# Reshaping a minibinder for a nitrite reductase subunit

The binder covers a surface of strands and loops where hydrophobic side chains lie among polar groups and exposed backbone. This surface belongs to the target, the small subunit of assimilatory nitrite reductase (NAD(P)H) from Pseudomonadota.

Target sequence: MSNLATDYPAETTPAHHEDWLPIGHLDDIPRQGARVVARPEGDDIAIFRTADDALFAIGNRCPHQGGPLDQGLVHGHRVTCPLHGWRIQLEQGEAVAPDQGCVPRFPIRRDDRGNLYVRLTPVDAVKDAPET

Starting binder, 63 residues: PLYLRPPKDTQKYFEEANKKDPEAGIKMIKEFIEYYAKSGNEENVRRLKKVLRVLEEVLKEQQ

Co-folded model of the target and the binder:
């Protein structure tokens, strides 16, 4: 086994690849809570599960001073960072006014059996709607 | 393969993060205890009550 978490899934090497990487099951994440996925490179990814079972994957470093968002307090579709109480809106990975800043967002999905998958390439200005 | 890491002790992190201003931390934690109690999240209520006890001790020691 290499010293990486995986031996690179077969389809992650191309710069524009859209591999869905398995990470576990919905039951592994408590409602109003989070779990972390470590990446081979970059900050950890925090996977949030809201009370209404929405899933969000964002960088785990608060834009203020790097507090671990996975240990924050999940409420609605927001997380409050434990360091200074900054609220991050989970859909866009953006701080709620009057605070400023953002974290990278990652595509996440679940299948019909509750298995979870993530892509390691962050979503930039791409929207889930064709308004662009 | 990637995988979800096991849960970490969130209580301990909140305790350390709020040692400089335990009054602000206590206020925030009490608000979230009430929020989670209303939504029926007993696990988060239990977790945060432990954090609250520790922060109250920190505040007492600073006075």

All structures and binding changes here are computed predictions, unconfirmed by measurement. Each round mutates the parent sequence, the best binder so far, and only improvements carry forward.

## Round 1: serine 39 to asparagine

Problem: Binder Ser39, in helix 2, grazes target Gln32. Does asparagine enhance binding?

Solution: No, predicted binding is essentially unaltered, so serine stays. Asparagine also only brushes Gln32, although binder Tyr35 gains a hydrogen bond to it.

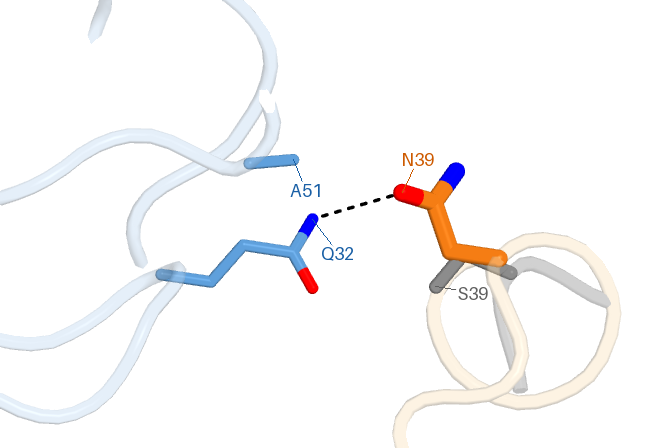
Serine 39 to asparagine near target Gln32, with the old side chain gray, the new orange and target residues blue. Each close-up shows one of several predicted models, with close polar atoms joined by dashes; a bond that most other predictions lack is treated as absent in the text.

## Round 2: tyrosine 3 to isoleucine, proline 7 to serine

Problem: In the binder's opening loop, Tyr3 skims target Ile23, Val36 and Val37, while Pro7 rests on target Arg35. True or false: these mutations weaken binding.

Solution: True, predicted binding is weaker. No reliable pose emerges; losing proline's rigidity may contribute.

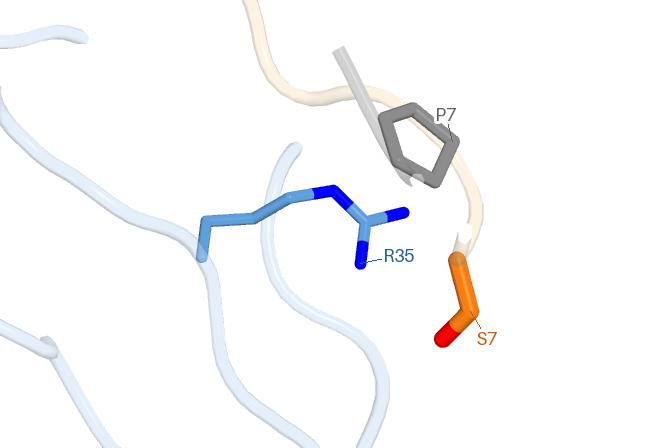
Proline 7 to serine near target Arg35, overlaid on the parent's pose.

## Round 3: phenylalanine 14 to tyrosine

Problem: Binder Phe14, in helix 1, lies against target Leu73 and Pro82. May I ask whether tyrosine reduces the hold?

Solution: No, the predicted hold becomes firmer, and Tyr14 is kept. It retains both contacts and hydrogen-bonds to target Gln71's backbone, probably through its added hydroxyl.

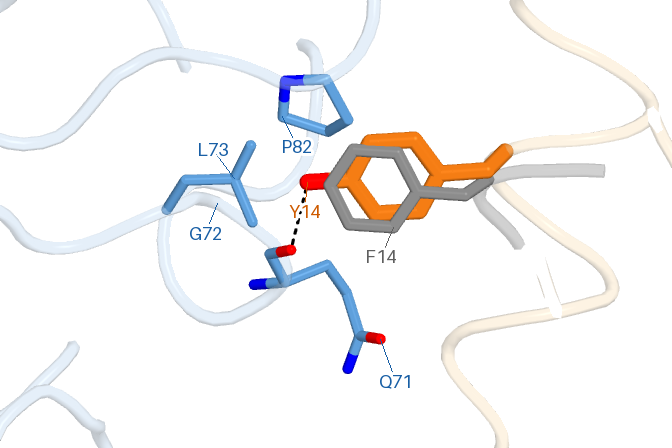
Phenylalanine 14 to tyrosine beside target Gln71, Leu73 and Pro82.

## Round 4: lysine 8 to asparagine, methionine 28 to histidine

Problem: Binder loop residue Lys8 brushes target Asp70 and Gln71; Met28, in helix 2, grazes target Leu73, Thr80 and Gly85. Do these mutations sacrifice strength?

Solution: Yes, much predicted strength is lost. The binder cannot be placed confidently, so contacts offer no explanation.

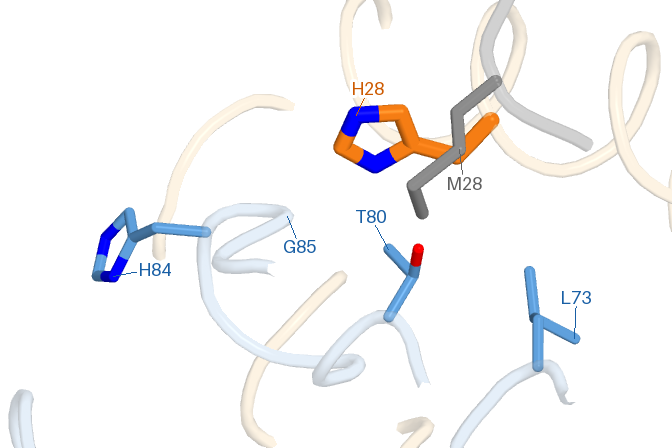
Methionine 28 to histidine near target Leu73, Thr80 and Gly85, overlaid on the parent's pose.

## Round 5: tyrosine 14 to leucine

Problem: Binder Tyr14 touches target Gln71, Leu73 and Pro82. What is leucine's effect on binding?

Solution: Negative, by prediction. Leucine keeps only Pro82, presumably because it lacks the ring's reach and hydroxyl.

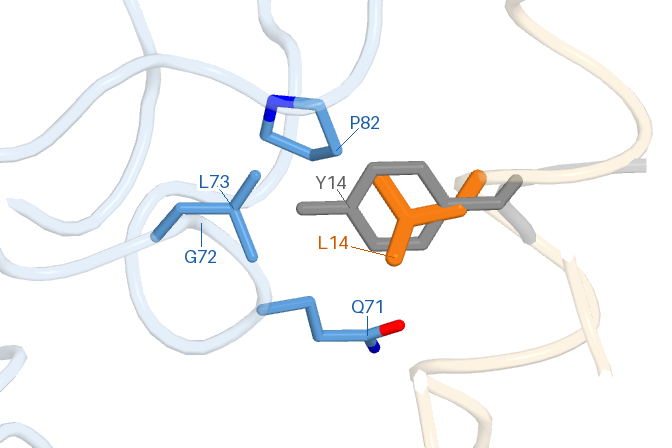
Tyrosine 14 to leucine beside target Gln71, Leu73 and Pro82.

## Round 6: alanine 17 to arginine, serine 39 to glutamate

Problem: Binder Ala17, in helix 1, sits against target Leu83, and binder Ser39 skims target Gln32. Does this pair enhance binding?

Solution: No, predicted binding is greatly diminished. Arg17 still meets Leu83, and Glu39 hydrogen-bonds to Gln32. A bulky, charged residue beside leucine may be costly, but neither mutation is tested alone.

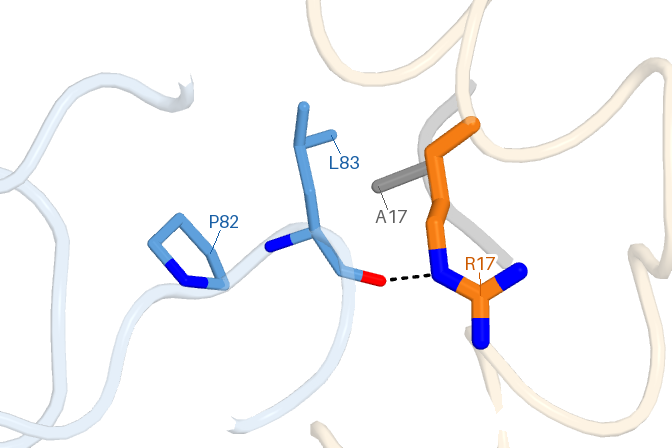
Alanine 17 to arginine beside target Pro82 and Leu83.

## Round 7: arginine 5 to tyrosine, tyrosine 14 to glutamine

Problem: Binder loop residue Arg5 pairs backbones with target Val36; binder Tyr14 meets target Gln71, Leu73 and Pro82. True or false: this variant binds less well.

Solution: True, it is predicted to bind far less well. Its placement is uncertain, though polar glutamine plausibly suits the hydrophobic patch poorly.

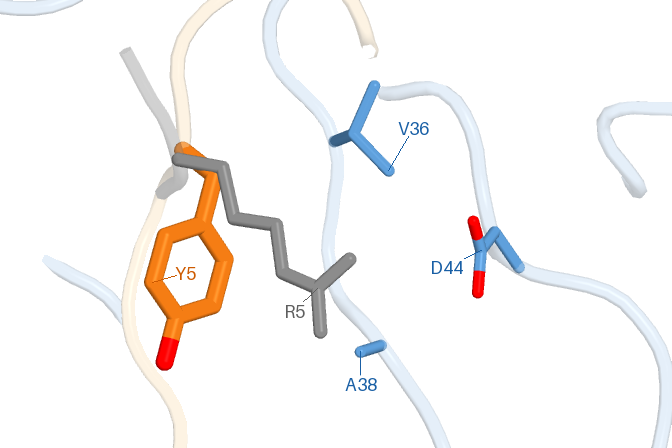
Arginine 5 to tyrosine near target Val36, Ala38 and Asp44.

## Round 8: phenylalanine 32 to tryptophan

Problem: Binder Phe32, in helix 2, nestles against target Leu73, His75 and Thr80. Does tryptophan reduce the hold?

Solution: Yes, the modelled hold is reduced. Tryptophan adds target Gly72, Cys81 and Pro82 but loses His75, suggesting that fit matters more than coverage.

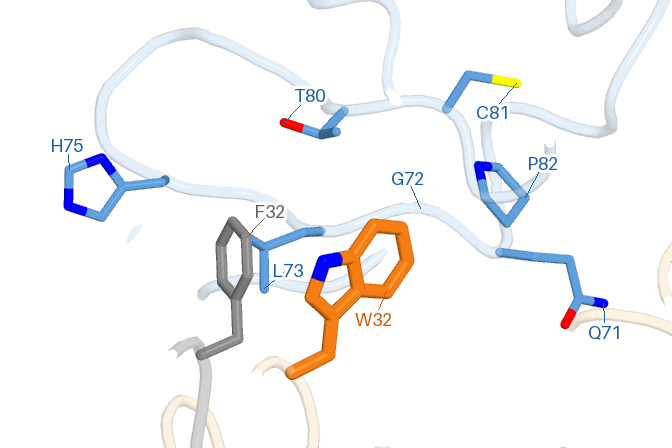
Phenylalanine 32 to tryptophan among target Leu73, His75, Thr80 and Pro82.

## Round 9: asparagine 44 to histidine

Problem: Binder Asn44, in helix 3, hydrogen-bonds to target Gln32's backbone. Does histidine sacrifice strength?

Solution: Yes, predicted strength falls sharply. The bond survives, while the binder's opening loop trades contacts, with Leu4 losing its backbone bond to target Ile23. The cause remains unclear.

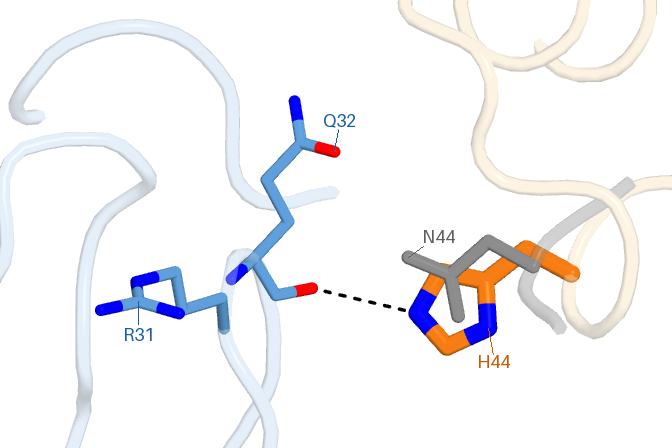
Asparagine 44 to histidine beside target Arg31 and Gln32.

## Round 10: phenylalanine 32 to methionine, tyrosine 35 to phenylalanine

Problem: Both rings project from binder helix 2 onto target His75. What is the effect of replacing them?

Solution: Negative, and strongly so in the prediction. No dependable pose results; the missing ring, the missing hydroxyl or both could be responsible.

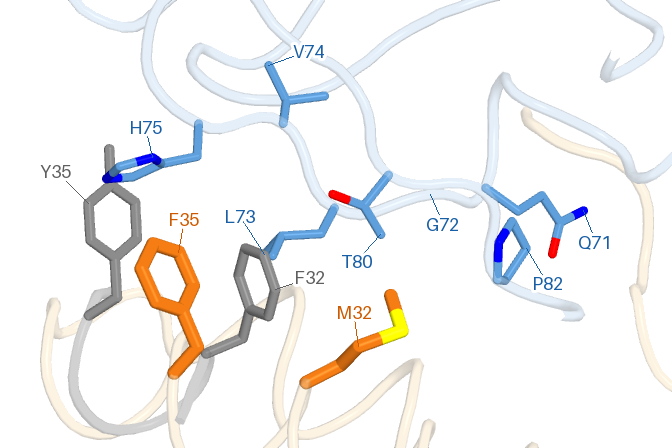
Phenylalanine 32 to methionine and tyrosine 35 to phenylalanine near target Leu73, His75 and Thr80.

## Round 11: arginine 5 to lysine, tyrosine 14 to leucine

Problem: Binder Arg5 bonds to target Val36's backbone, and binder Tyr14 engages target Gln71, Leu73 and Pro82. Is binding enhanced in this variant?

Solution: Yes, predicted binding is enhanced, and both mutations join the parent sequence. Lys5 keeps the backbone bond, adds another to target Arg35, lies against target Val36 and Ala38, and forms a salt bridge with target Asp44. Leu14 retains only Pro82. Since leucine alone fares worse in round 5, lysine probably supplies the gain.

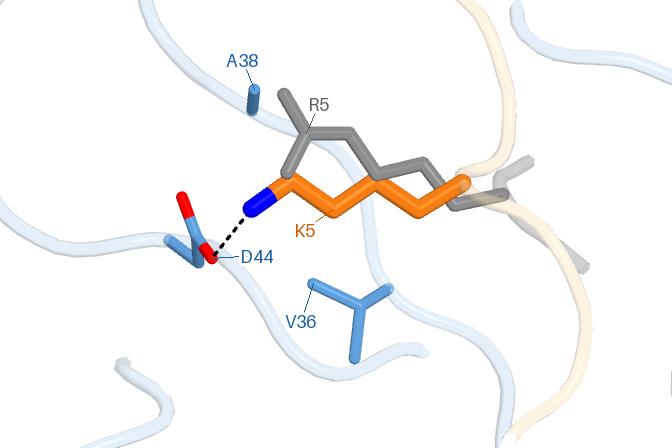
Arginine 5 to lysine beside target Val36, Ala38 and Asp44.

## Round 12: asparagine 18 to leucine, tyrosine 35 to lysine

Problem: Binder Asn18, in helix 1, grazes target Pro82; binder Tyr35 leans on target His75 and hydrogen-bonds to Gly76's backbone. True or false: these mutations weaken binding.

Solution: True, expected binding is far weaker. No trustworthy pose appears, perhaps because lysine cannot replace the ring against His75.

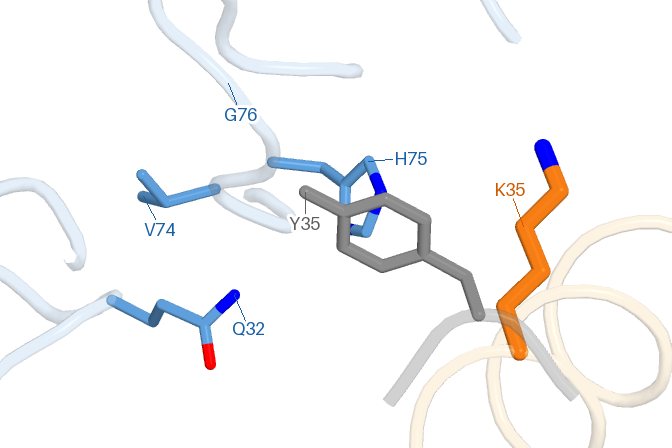
Tyrosine 35 to lysine near target His75 and Gly76.

## Round 13: leucine 2 to tryptophan, asparagine 44 to alanine

Problem: Binder loop residue Leu2 tucks against target Leu21, Ile23 and Val37; binder Asn44 now only brushes target Gln32. Might this pair reduce the hold?

Solution: Yes, the predicted hold is greatly reduced. Trp2 moves to target Ala38, Arg39 and Pro40, possibly too large for leucine's site, while Ala44 makes no lasting contact. Either could matter.

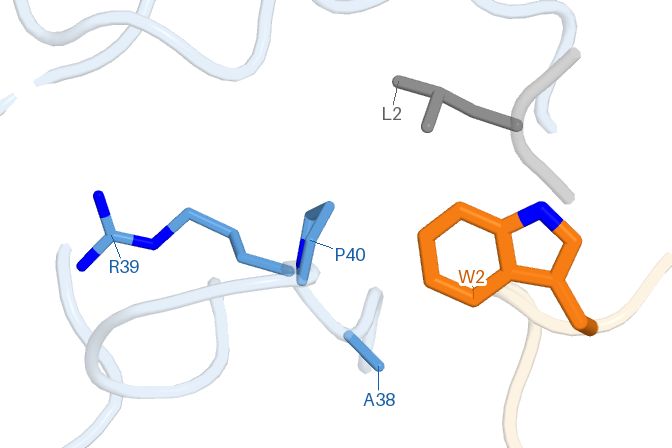
Leucine 2 to tryptophan near target Ala38, Arg39 and Pro40, with the parent overlaid on the new pose.

## Round 14: alanine 17 to phenylalanine

Problem: Binder Ala17 now lightly touches target Pro82 and Leu83. Does phenylalanine sacrifice strength?

Solution: Yes, computed strength drops steeply. The ring covers target Pro68, Pro82 and Leu83, but binder Tyr13 loses the latter two, suggesting that phenylalanine crowds out its neighbour.

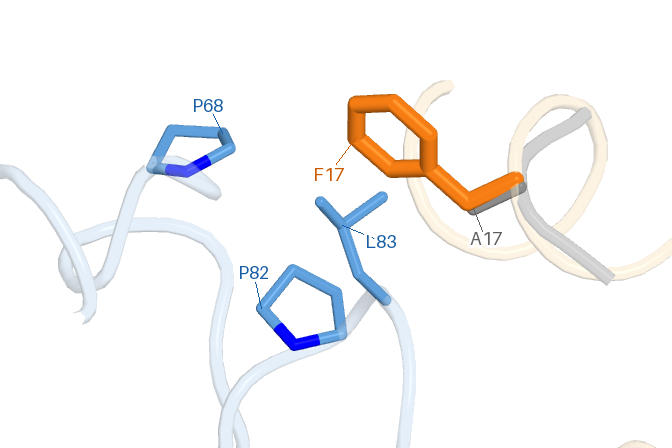
Alanine 17 to phenylalanine beside target Pro68, Pro82 and Leu83.

## Round 15: threonine 10 to lysine

Problem: Binder Thr10, in helix 1, rests on target Gln71. What is lysine's effect?

Solution: Neutral, by prediction, so threonine stays. Lysine keeps that contact and hydrogen-bonds to target Gly72's backbone, a gain perhaps offset by restraining a flexible chain.

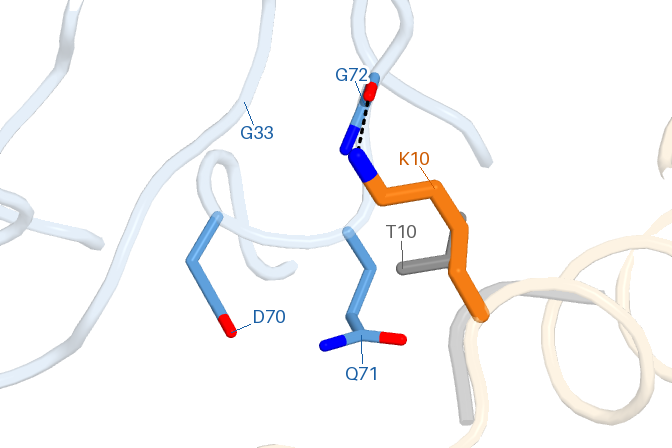
Threonine 10 to lysine beside target Gln71 and Gly72.

## Round 16: asparagine 18 to leucine, serine 39 to glutamate

Problem: Binder Asn18 and Ser39 skim target Pro82 and Gln32, respectively. Do these mutations enhance binding?

Solution: Yes, predicted binding is enhanced, and both are kept. Leu18 still only grazes Pro82, while Glu39 hydrogen-bonds to Gln32. That bond or leucine's helix preference may help. The losses in rounds 6 and 12 thus likely stem from the accompanying mutations.

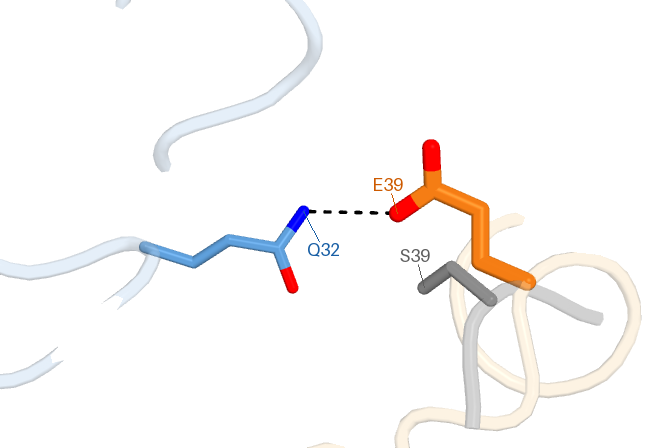
Serine 39 to glutamate beside target Gln32.

## Round 17: alanine 17 to phenylalanine, methionine 28 to asparagine

Problem: Binder Ala17 brushes target Leu83, and binder Met28 skims target Leu73, Thr80 and Gly85. True or false: this variant binds less well than the parent sequence.

Solution: True, predicted binding is far weaker. Phe17 hardly meets Leu83, while Asn28 presses on target Pro82 and bonds to its backbone. The binder shifts and its Lys5 loses the salt bridge, which may explain the decline.

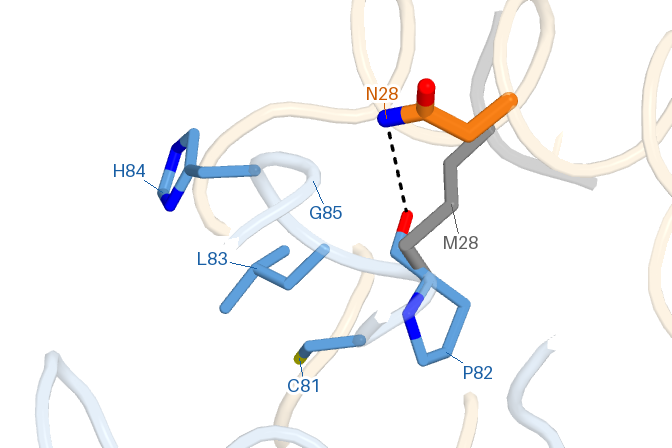
Methionine 28 to asparagine near target Pro82 and Gly85, with the parent overlaid on the new pose.

## What this target wants

The best design comes from round 16, carries Lys5, Leu14, Leu18 and Glu39, and is predicted to bind far better than the start.

Final sequence: PLYLKPPKDTQKYLEEALKKDPEAGIKMIKEFIEYYAKEGNEENVRRLKKVLRVLEEVLKEQQ

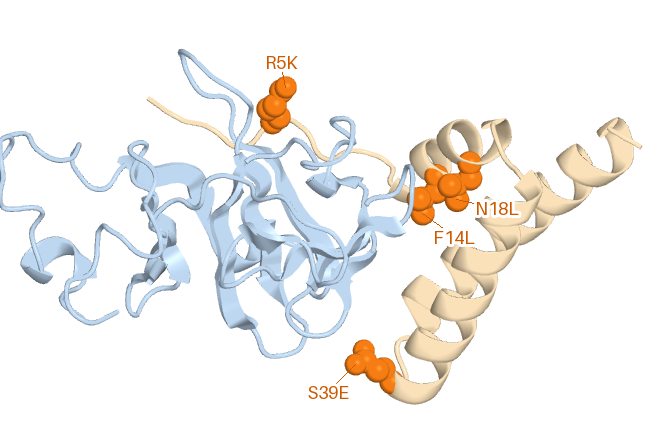
The final complex, with the target pale blue, the binder pale orange and mutated side chains as orange spheres.

In the binder's opening loop, the predictions favor Leu2 on the hydrophobic patch around target Ile23, Leu4 and Pro7 against target Arg35, and Lys5 pairing with target Val36 while reaching Asp44.

Along the helices, they favor binder Tyr13 and Leu14 over target Pro82, although tyrosine outperforms leucine at 14 when arginine occupies 5. Aromatic Phe32 and Tyr35 suit target His75, while binder Tyr36 and the hydrogen-bonding Glu39 and Asn41 engage target Gln32.

The predictions disfavor bulk at binder position 17, tryptophan at 32 and histidine at 44. Tryptophan at 2, polar residues at 28 and replacements for Tyr35 also look unfavorable, though they appear only in paired mutations. New contacts seem a poor bargain when bulky side chains displace established ones.